# Nanobody replacements at the surface of precorrin-2 dehydrogenase

A lone tryptophan, set in a strand between a leucine and a run of lysines, was the most distinctive residue of the site examined on precorrin-2 dehydrogenase from Eubacteriales. The binder was a nanobody (VHH) of 122 residues.

Target sequence: MAYFPLFVDLEGRQVLVVGGGKIAVRRVRTLLEFGCQITVVSPEVCEELREKVLWKKKRYDETDLESPGNVGEASRFIFVLAAAAPEVNEKIVCDCRKKKIPVNNASNRDQCDFYFPGIAKDGDTVVGITSGGGDHRLAAKISAAVRQILRTISV

Starting binder sequence: QVQLVETGGGLVQPGGSLRLSCTASGFSFSRNPAYWVRQAPGKGLEWLSGISGDGEDKSYARSVKGRFTISRDNAKNTLYLQMNSLQPDDTAVYFCVKYQNSESGTTYTAYWGQGTQVTVSS

Modelled complex:
């Protein structure tokens, strides 16, 4: 795998997250810092997020790939994060491929059009972090160290 | 019974400003994100701005960032859009939008206002 880091401007874009578990919550918290409109489809989501995102309290179905109030763009959602149960995520990937929407499947690395990195952010400074996949402890340790460095430099 | 009412539209000269308001009745904006959307003549819907339920997280389309400011007053059950430096391309019908999950948690509904016309012309 050769993950090349690109910075994507999410300001004013729409993102879909399917799922309400720990992975989904972590990714939504990250995305909230980037000025995008976030839709979450899940039967449950933690109380913290309910007021911050467009929460659709339901199980996923194919019609959820159509965002409201958006026309003329190549894709209404710039990407989809499939962070539900593995069988649901596989369906999401299939549906996204039909509509040519980039998708990340949190339960299957081989069904990801892009990598969702660890993020360290301080003001306008953004650092994306990957260990190349497979070592989540190393990625977490690197992310924590980078966050500490950013706090030291920015003060 | 559930109703969103936009006000504050009108005719304004280029470079001018308007403040749109959207008041909800039959239920509350509190605890829910809310949005502004517009439709220019002969065009589809364009998402403009969103604001979180607590008012702390705001997002803007590139076409309006820096000129438009979204805000809310949850005590008054009202959503606002301050529009500055208006140009002819901003001529459109402006709608506020709120999404509501059903009490049962099995469906979700979008509520739209009737819209308010904004015309930017000399």
């Amino acid at each position: 795998m050769a993950y090349f880091p690109l910075f994507v401007d999410l300001e004013g874009r729409q993102v879909l997250v399917v799922g309400g578990g720990k992975i989904a919550v972590r990714r939504v918290r990250t995305l909230l810092e980037f000025g995008c409109q976030i839709t979450v489809v899940s039967p449950e989501v933690c109380e913290e997020l309910r007021e911050k995102v467009l929460w659709k309290k339901k199980r996923y179905d194919e019609t959820d790939l159509e965002s409201p109030g958006n026309v003329g763009e190549a894709s209404r959602f710039i990407f989809v994060l499939a962070a539900a149960a593995p069988e649901v995520n596989e369906k999401i990937v299939c549906d996204c491929r039909k509509k040519k929407i980039p998708v990340n499947n949190a339960s299957n690395r081989d069904q990801c059009d892009f990598y969702f990195p660890g993020i360290a952010k301080d003001g306008d400074t953004v650092v994306g972090i990957t260990s190349g996949g497979g070592d989540h402890r190393l990625a977490a340790k690197i992310s924590a160290a980078v966050r500490q460095i950013l706090r030291t430099i920015s003060v | 019974q559930v109703q969103l009412v936009e006000t504050g539209g009108g005719l304004v000269q280029p470079g001018g400003s308007l403040r749109l308001s959207c008041t909800a009745s039959g239920f509350s904006f509190s605890r829910n994100p809310a949005y502004w959307v517009r439709q220019a003549p002969g065009k589809g819907l364009e998402w403009l701005s969103g604001i979180s339920g607590d008012g702390e997280d705001k997002s803007y389309a590139r076409s309006v960032k820096g000129r438009f400011t979204i805000s809310r007053d949850n005590a008054k059950n009202t959503l606002y859009l301050q529009m500055n430096s208006l140009q002819p391309d901003d001529t459109a019908v402006y709608f506020c939008v709120k999404y509501q999950n059903s009490e049962s948690g099995t469906t979700y509904t979008a509520y739209w206002g009737q819209g308010t016309q904004v015309t930017v012309s000399s």

All structures and effects on binding described here were computed, and none was measured in a laboratory. Residues are numbered sequentially along each chain, not by an antibody convention. Each design was made from the best one so far, the incumbent, and compared with it.

## The binder's three CDR loops

Evaluation of S59->H + Y108->K suggested poorer predicted binding to the target. These replacements put an imidazole in place of a small hydroxyl side chain in CDR2 and a flexible cation in place of an aromatic ring in CDR3. Neither this design nor the starting binder could be placed reliably on the target, so no contact explained the difference. The starting binder remained the incumbent.

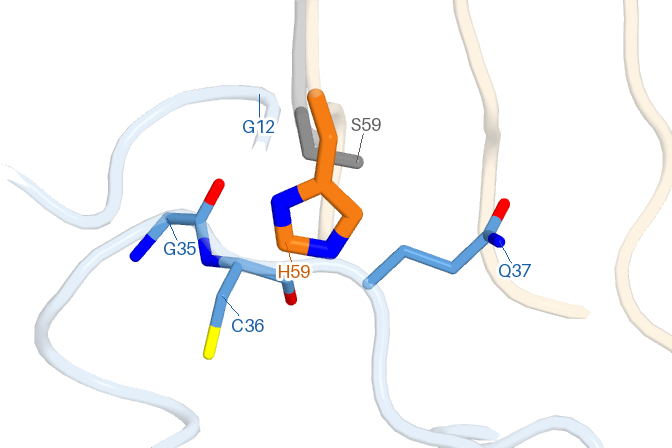
Binder S59->H is shown with target G12, G35, C36 and Q37, with the old side chain in gray, the new one in orange and the target's residues in blue. Only one of the repeated predictions is pictured each time, with dashes for its possible hydrogen bonds; a bond that most other predictions lack is treated as absent in the text.

With S52->N + D54->F, the binder was predicted to hold the target less firmly. Both replacements lay in CDR2, where an amide succeeded a hydroxyl and a hydrophobic ring succeeded a carboxylate. The binding geometry stayed uncertain, the two effects could not be separated, and neither replacement was kept.

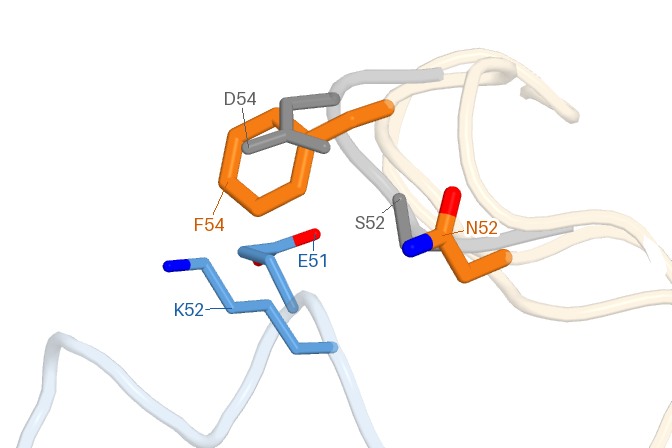
Binder S52->N + D54->F is shown with target E51 and K52.

When P33->R + N101->Q was present, the binder's hold on the target was expected to loosen. CDR1 exchanged a rigid proline for a long, charged arginine, while the CDR3 amide grew by one methylene. Both changes could have added flexibility, but there was no dependable model of the complex against which to check that idea. The incumbent stood.

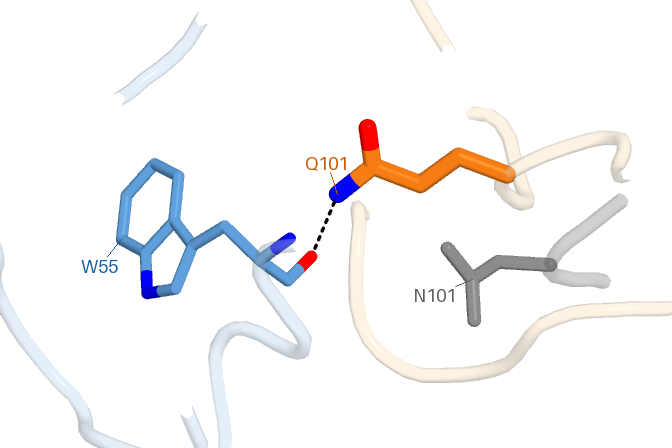
Binder N101->Q is shown near target W55, with the old binder superimposed on the new pose.

Within the binder, the N101->D replacement decreased predicted affinity for the target. Aspartate has nearly the shape of asparagine, but it carries a negative charge and lacks the amide's hydrogen-bond donor. Either difference may have mattered at this CDR3 position, although no target partner could be assigned with confidence. The asparagine was retained.

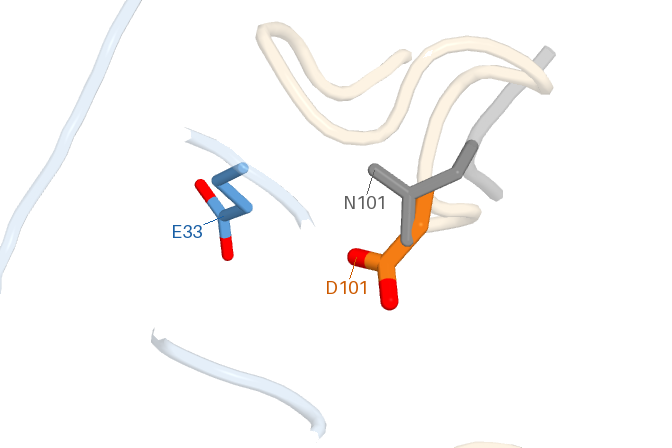
Binder N101->D is shown near target E33, with the old binder superimposed on the new pose.

Modelling Y99->R suggested poorer binding to the target. Near the start of CDR3, a broad aromatic side chain gave way to a flexible, positively charged one. Loss of a packing surface was a plausible cause, though the binder's position was too uncertain to confirm it. The design was set aside.

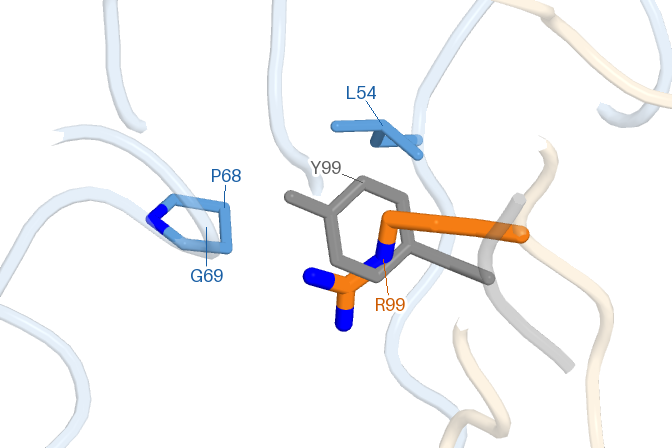
Binder Y99->R is shown with target L54, P68 and G69.

With S59->H + Y99->A, the modelled binder held the target less firmly. Histidine again enlarged the CDR2 serine, and alanine cut the CDR3 tyrosine back to a methyl group. No trustworthy interface emerged, so the cost could not be divided between added bulk in one loop and lost bulk in the other. Both replacements were dropped.

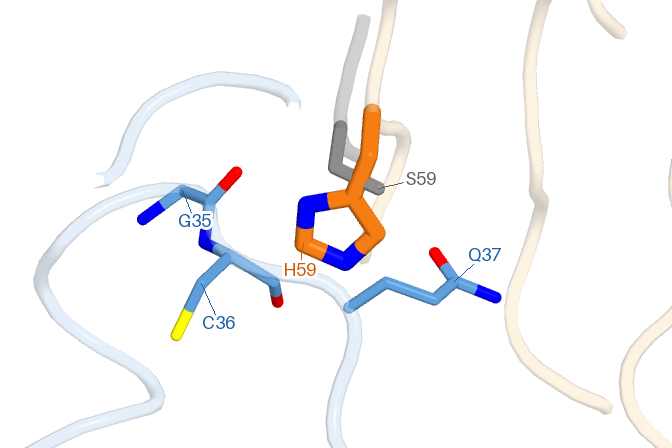
Binder S59->H is shown with target G35, C36 and Q37.

Once S59->T + G105->W was introduced, the binder's predicted hold on the target loosened. Threonine kept the CDR2 hydroxyl and added a methyl branch, whereas tryptophan put the largest side chain at a flexible CDR3 glycine. The complex was again too poorly defined to explain the result, and the incumbent was unchanged.

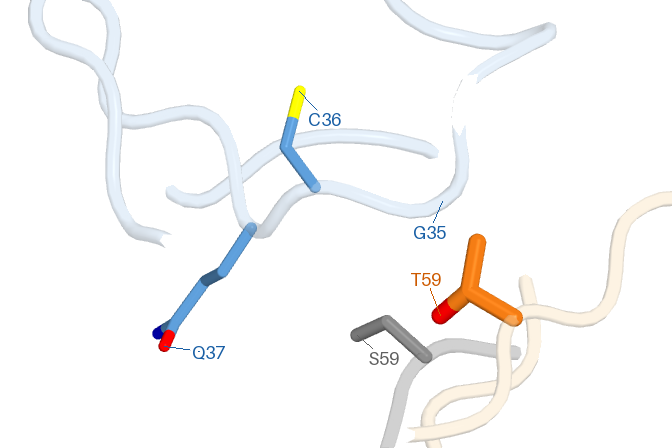
Binder S59->T is shown with target G35, C36 and Q37.

The D54->H + Y99->L change decreased the binder's computed affinity for the target. It removed a negative charge from CDR2 and left the CDR3 position hydrophobic but no longer aromatic. Contacts could not be read reliably, and the design was rejected. Because leucine arrived with a second replacement, its own suitability remained open.

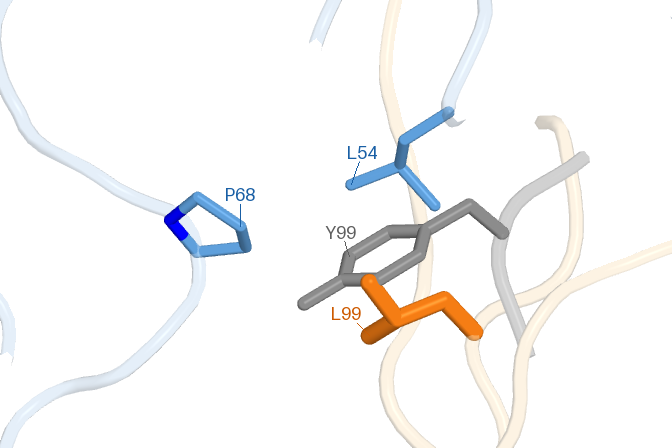
Binder Y99->L is shown with target L54 and P68.

Calculations on D54->N + G105->Q suggested poorer binding to the target. Asparagine neutralized the CDR2 aspartate while preserving its size, and glutamine added a polar side chain to CDR3. Lost charge or reduced backbone freedom could have been responsible, but no credible pose distinguished the two. The starting binder was kept.

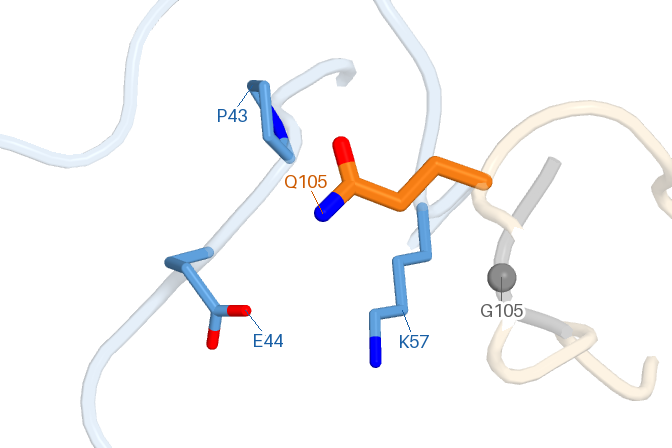
Binder G105->Q is shown with target P43, E44 and K57.

## In and around the CDR2 turn

With G53->P, the binder was predicted to grip the target less firmly. Glycine tolerates backbone angles that other residues do not, whereas proline restricts the backbone and removes its amide hydrogen. The CDR2 turn may have needed one of those glycine properties, an inference from chemistry alone because the placement remained doubtful. Glycine was retained.

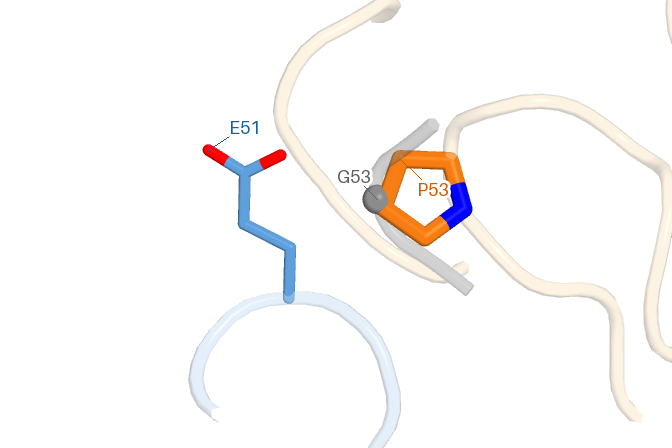
Binder G53->P is shown with target E51.

When S52->E + N101->E was present, the binder's hold on the target was expected to weaken. One glutamate entered a CDR2 that already carried acidic D54, E56 and D57, and the other displaced the neutral CDR3 amide. Crowding of negative charge was a possible penalty, but there were no reliable contacts to support it. The design was not carried forward.

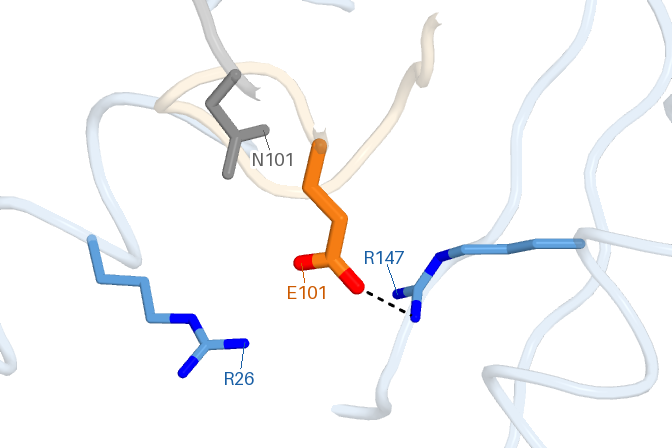
Binder N101->E is shown near target R26 and R147, with the old binder superimposed on the new pose.

Within the binder, the D57->I replacement greatly increased predicted affinity for the target. Whereas the incumbent had no well-defined placement, this design adopted a confident one, with I57 of CDR2 resting against target L32 and K52, both in helices. Leucine offers a purely nonpolar surface, and lysine offers a stretch of methylenes below its charged tip. Isoleucine probably suited that surface better than a short carboxylate, which is costly to remove from water. As the only replacement, D57->I accounted for the gain, and the design became the incumbent.

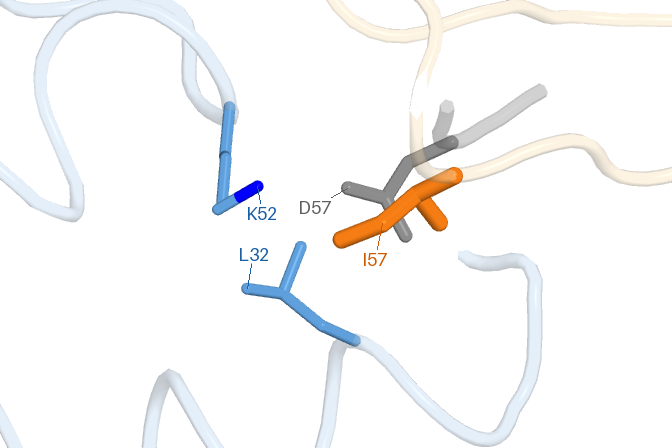
Binder D57->I is shown with target L32 and K52.

## CDR2 and CDR3 along the target's helices and strands

Evaluation of I57->Y + G105->W suggested better predicted binding to the target. Binder Y57 lay against target L32 and K52, as isoleucine had, which indicated that this patch also accepted an aromatic ring. In CDR3, W105 preserved the main-chain hydrogen bond that glycine had made with target K57 and added contact with target W55. Elsewhere, binder Y99 gained a hydrogen bond to the backbone of target G69.

The gain could not be credited to either replacement alone. G105->W had also appeared in a rejected design, with a different partner and with aspartate still at binder position 57. Both replacements passed into the new incumbent.

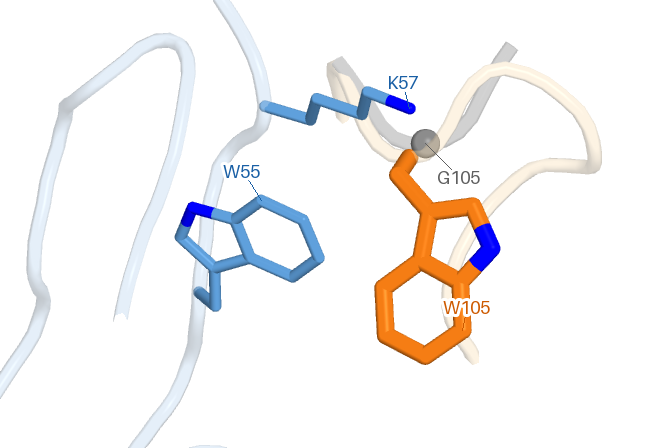
Binder G105->W is shown with target W55 and K57.

With G53->H + S59->Y, the modelled binder held the target far less firmly. In the incumbent, binder G53 formed a main-chain hydrogen bond with target E51, and binder S59 sat against the target loop residues E11 and G35. After both small CDR2 residues were exchanged for rings, the binder could no longer be placed with confidence. The close approach of CDR2 may have left too little room at one or both positions. The incumbent was retained.

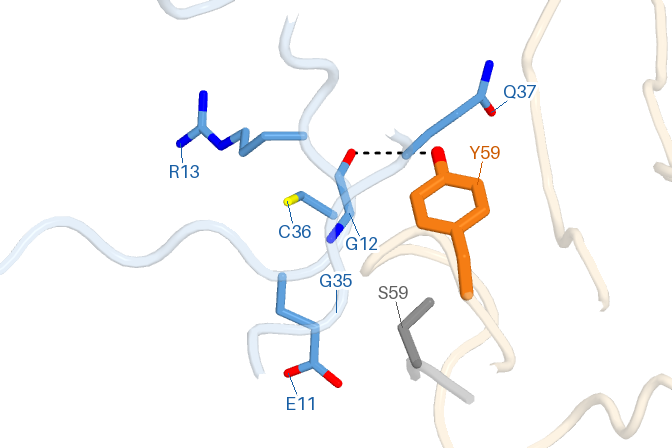
Binder S59->Y is shown with target E11, G12, R13, G35, C36 and Q37.

Once E56->L + Y99->F was introduced, the binder's predicted hold on the target loosened sharply. Binder E56 in CDR2 had formed a salt bridge with target K52. Binder Y99 had contacted target Q37, L54 and P68 while hydrogen-bonding to the backbone of target G69. Leucine cannot form the salt bridge, and phenylalanine lacks the hydroxyl for the hydrogen bond, so each replacement removed a polar group that had been in use. The design had no dependable pose and was discarded, leaving it unclear which loss mattered more.

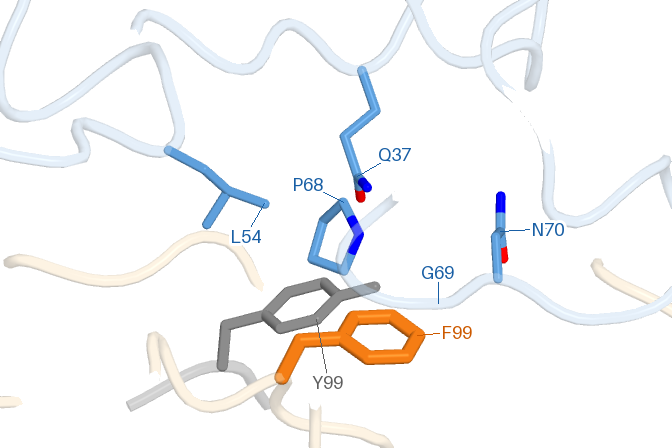
Binder Y99->F is shown with target Q37, L54, P68, G69 and N70, with the variant superimposed on the earlier design's pose.

Within the binder's CDR3, the W105->G + Y108->L change increased computed affinity for the target. The restored G105 gave up contact with target W55 but kept the main-chain hydrogen bond to target K57. Binder Y108 had touched target L54, W55 and K56 and hydrogen-bonded to the W55 backbone, whereas the smaller L108 touched only L54 and K56. Binder N101 now supplied a hydrogen bond to that same backbone. Contacts between binder V37 and target V71, and between binder S52 and target K52, were lost.

The design therefore ranked higher despite shedding contacts. One interpretation was that leucine covered the nonpolar part of the target strand while leaving room for binder N101 to reach its backbone, although the two replacements were not tested separately. Both were carried into the new incumbent.

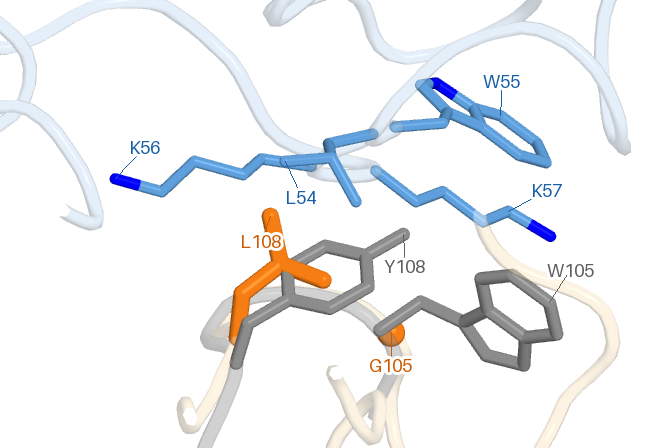
Binder W105->G + Y108->L is shown with target L54, W55, K56 and K57.

Modelling Y57->E + S59->Y suggested much poorer binding to the target. Binder E57 still touched target L32 but lost the contact with target K52, despite their opposite charges. Binder Y59 lay against target C36 and Q37, whereas serine had met target G35, and the whole binder shifted. Its framework W47 left target E11 and G12, and its G105 lost the main-chain bond to target K57.

New contacts did not compensate: binder S52 touched target K52, and binder N101 hydrogen-bonded to the backbone of target K57. An acid at binder position 57 may have packed poorly, or the ring at position 59 may have pushed the binder out of place. Both readings agreed with earlier designs, and neither replacement was kept.

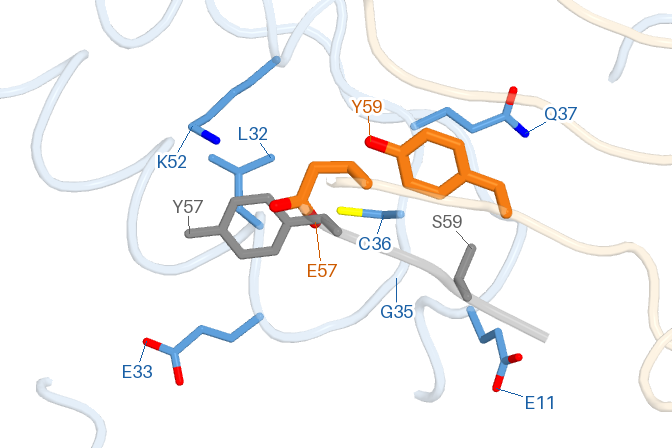
Binder Y57->E + S59->Y is shown with target E11, L32, E33, G35, C36, Q37 and K52.

## The assembled interface

The best design overall differed from the starting binder by D57->Y + Y108->L, with position 105 back at glycine. It ranked far above the starting binder, and its interface was predicted with confidence.

Best binder sequence: QVQLVETGGGLVQPGGSLRLSCTASGFSFSRNPAYWVRQAPGKGLEWLSGISGDGEYKSYARSVKGRFTISRDNAKNTLYLQMNSLQPDDTAVYFCVKYQNSESGTTLTAYWGQGTQVTVSS

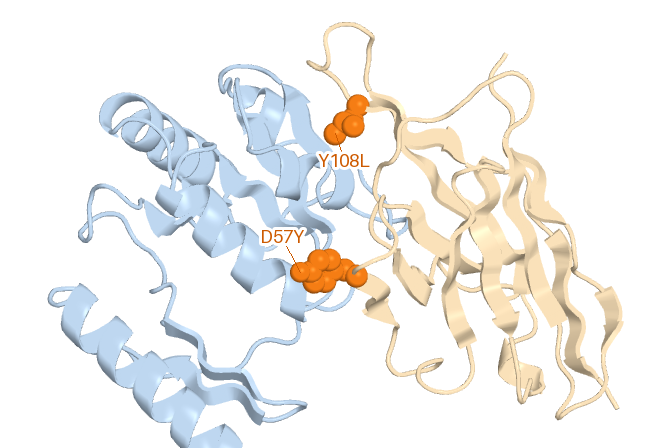
The whole complex is shown with the target in pale blue, the binder in pale orange and the side chains that differ from the start as orange spheres.

In CDR2, the predictions most clearly favored a substantial nonpolar or aromatic side chain at binder position 57, isoleucine or tyrosine, against target L32 and K52. Acidic residues were better placed at binder D54 and E56, which both formed salt bridges with target K52, although D54 also lay near the like-charged target E51. The favored designs kept small residues at binder G53, bonded through its backbone to target E51, and at binder S59, beside target G35.

Along the target strand, the predictions favored nonpolar packing around target L54 combined with hydrogen bonds to the backbone. Binder Y99 covered target L54 and P68, and binder L108 covered target L54 and K56. The neutral amide of binder N101 bonded to the backbone of target W55, and binder position 105 bonded to that of target K57 without needing a side chain. Binder N32 and P33 in CDR1 also met target L54, while framework W47 rested on target E11, G12 and V71, though their individual contributions were not tested.

The predictions disfavored aspartate at binder position 57 and, in the poorly placed starting binder, proline at 53, arginine at 99 and aspartate at 101. Evidence from paired replacements, which was less specific, also argued against glutamate at 57, larger side chains at 53 or 59, removal of the acids at 54 or 56, and loss of the tyrosine at 99.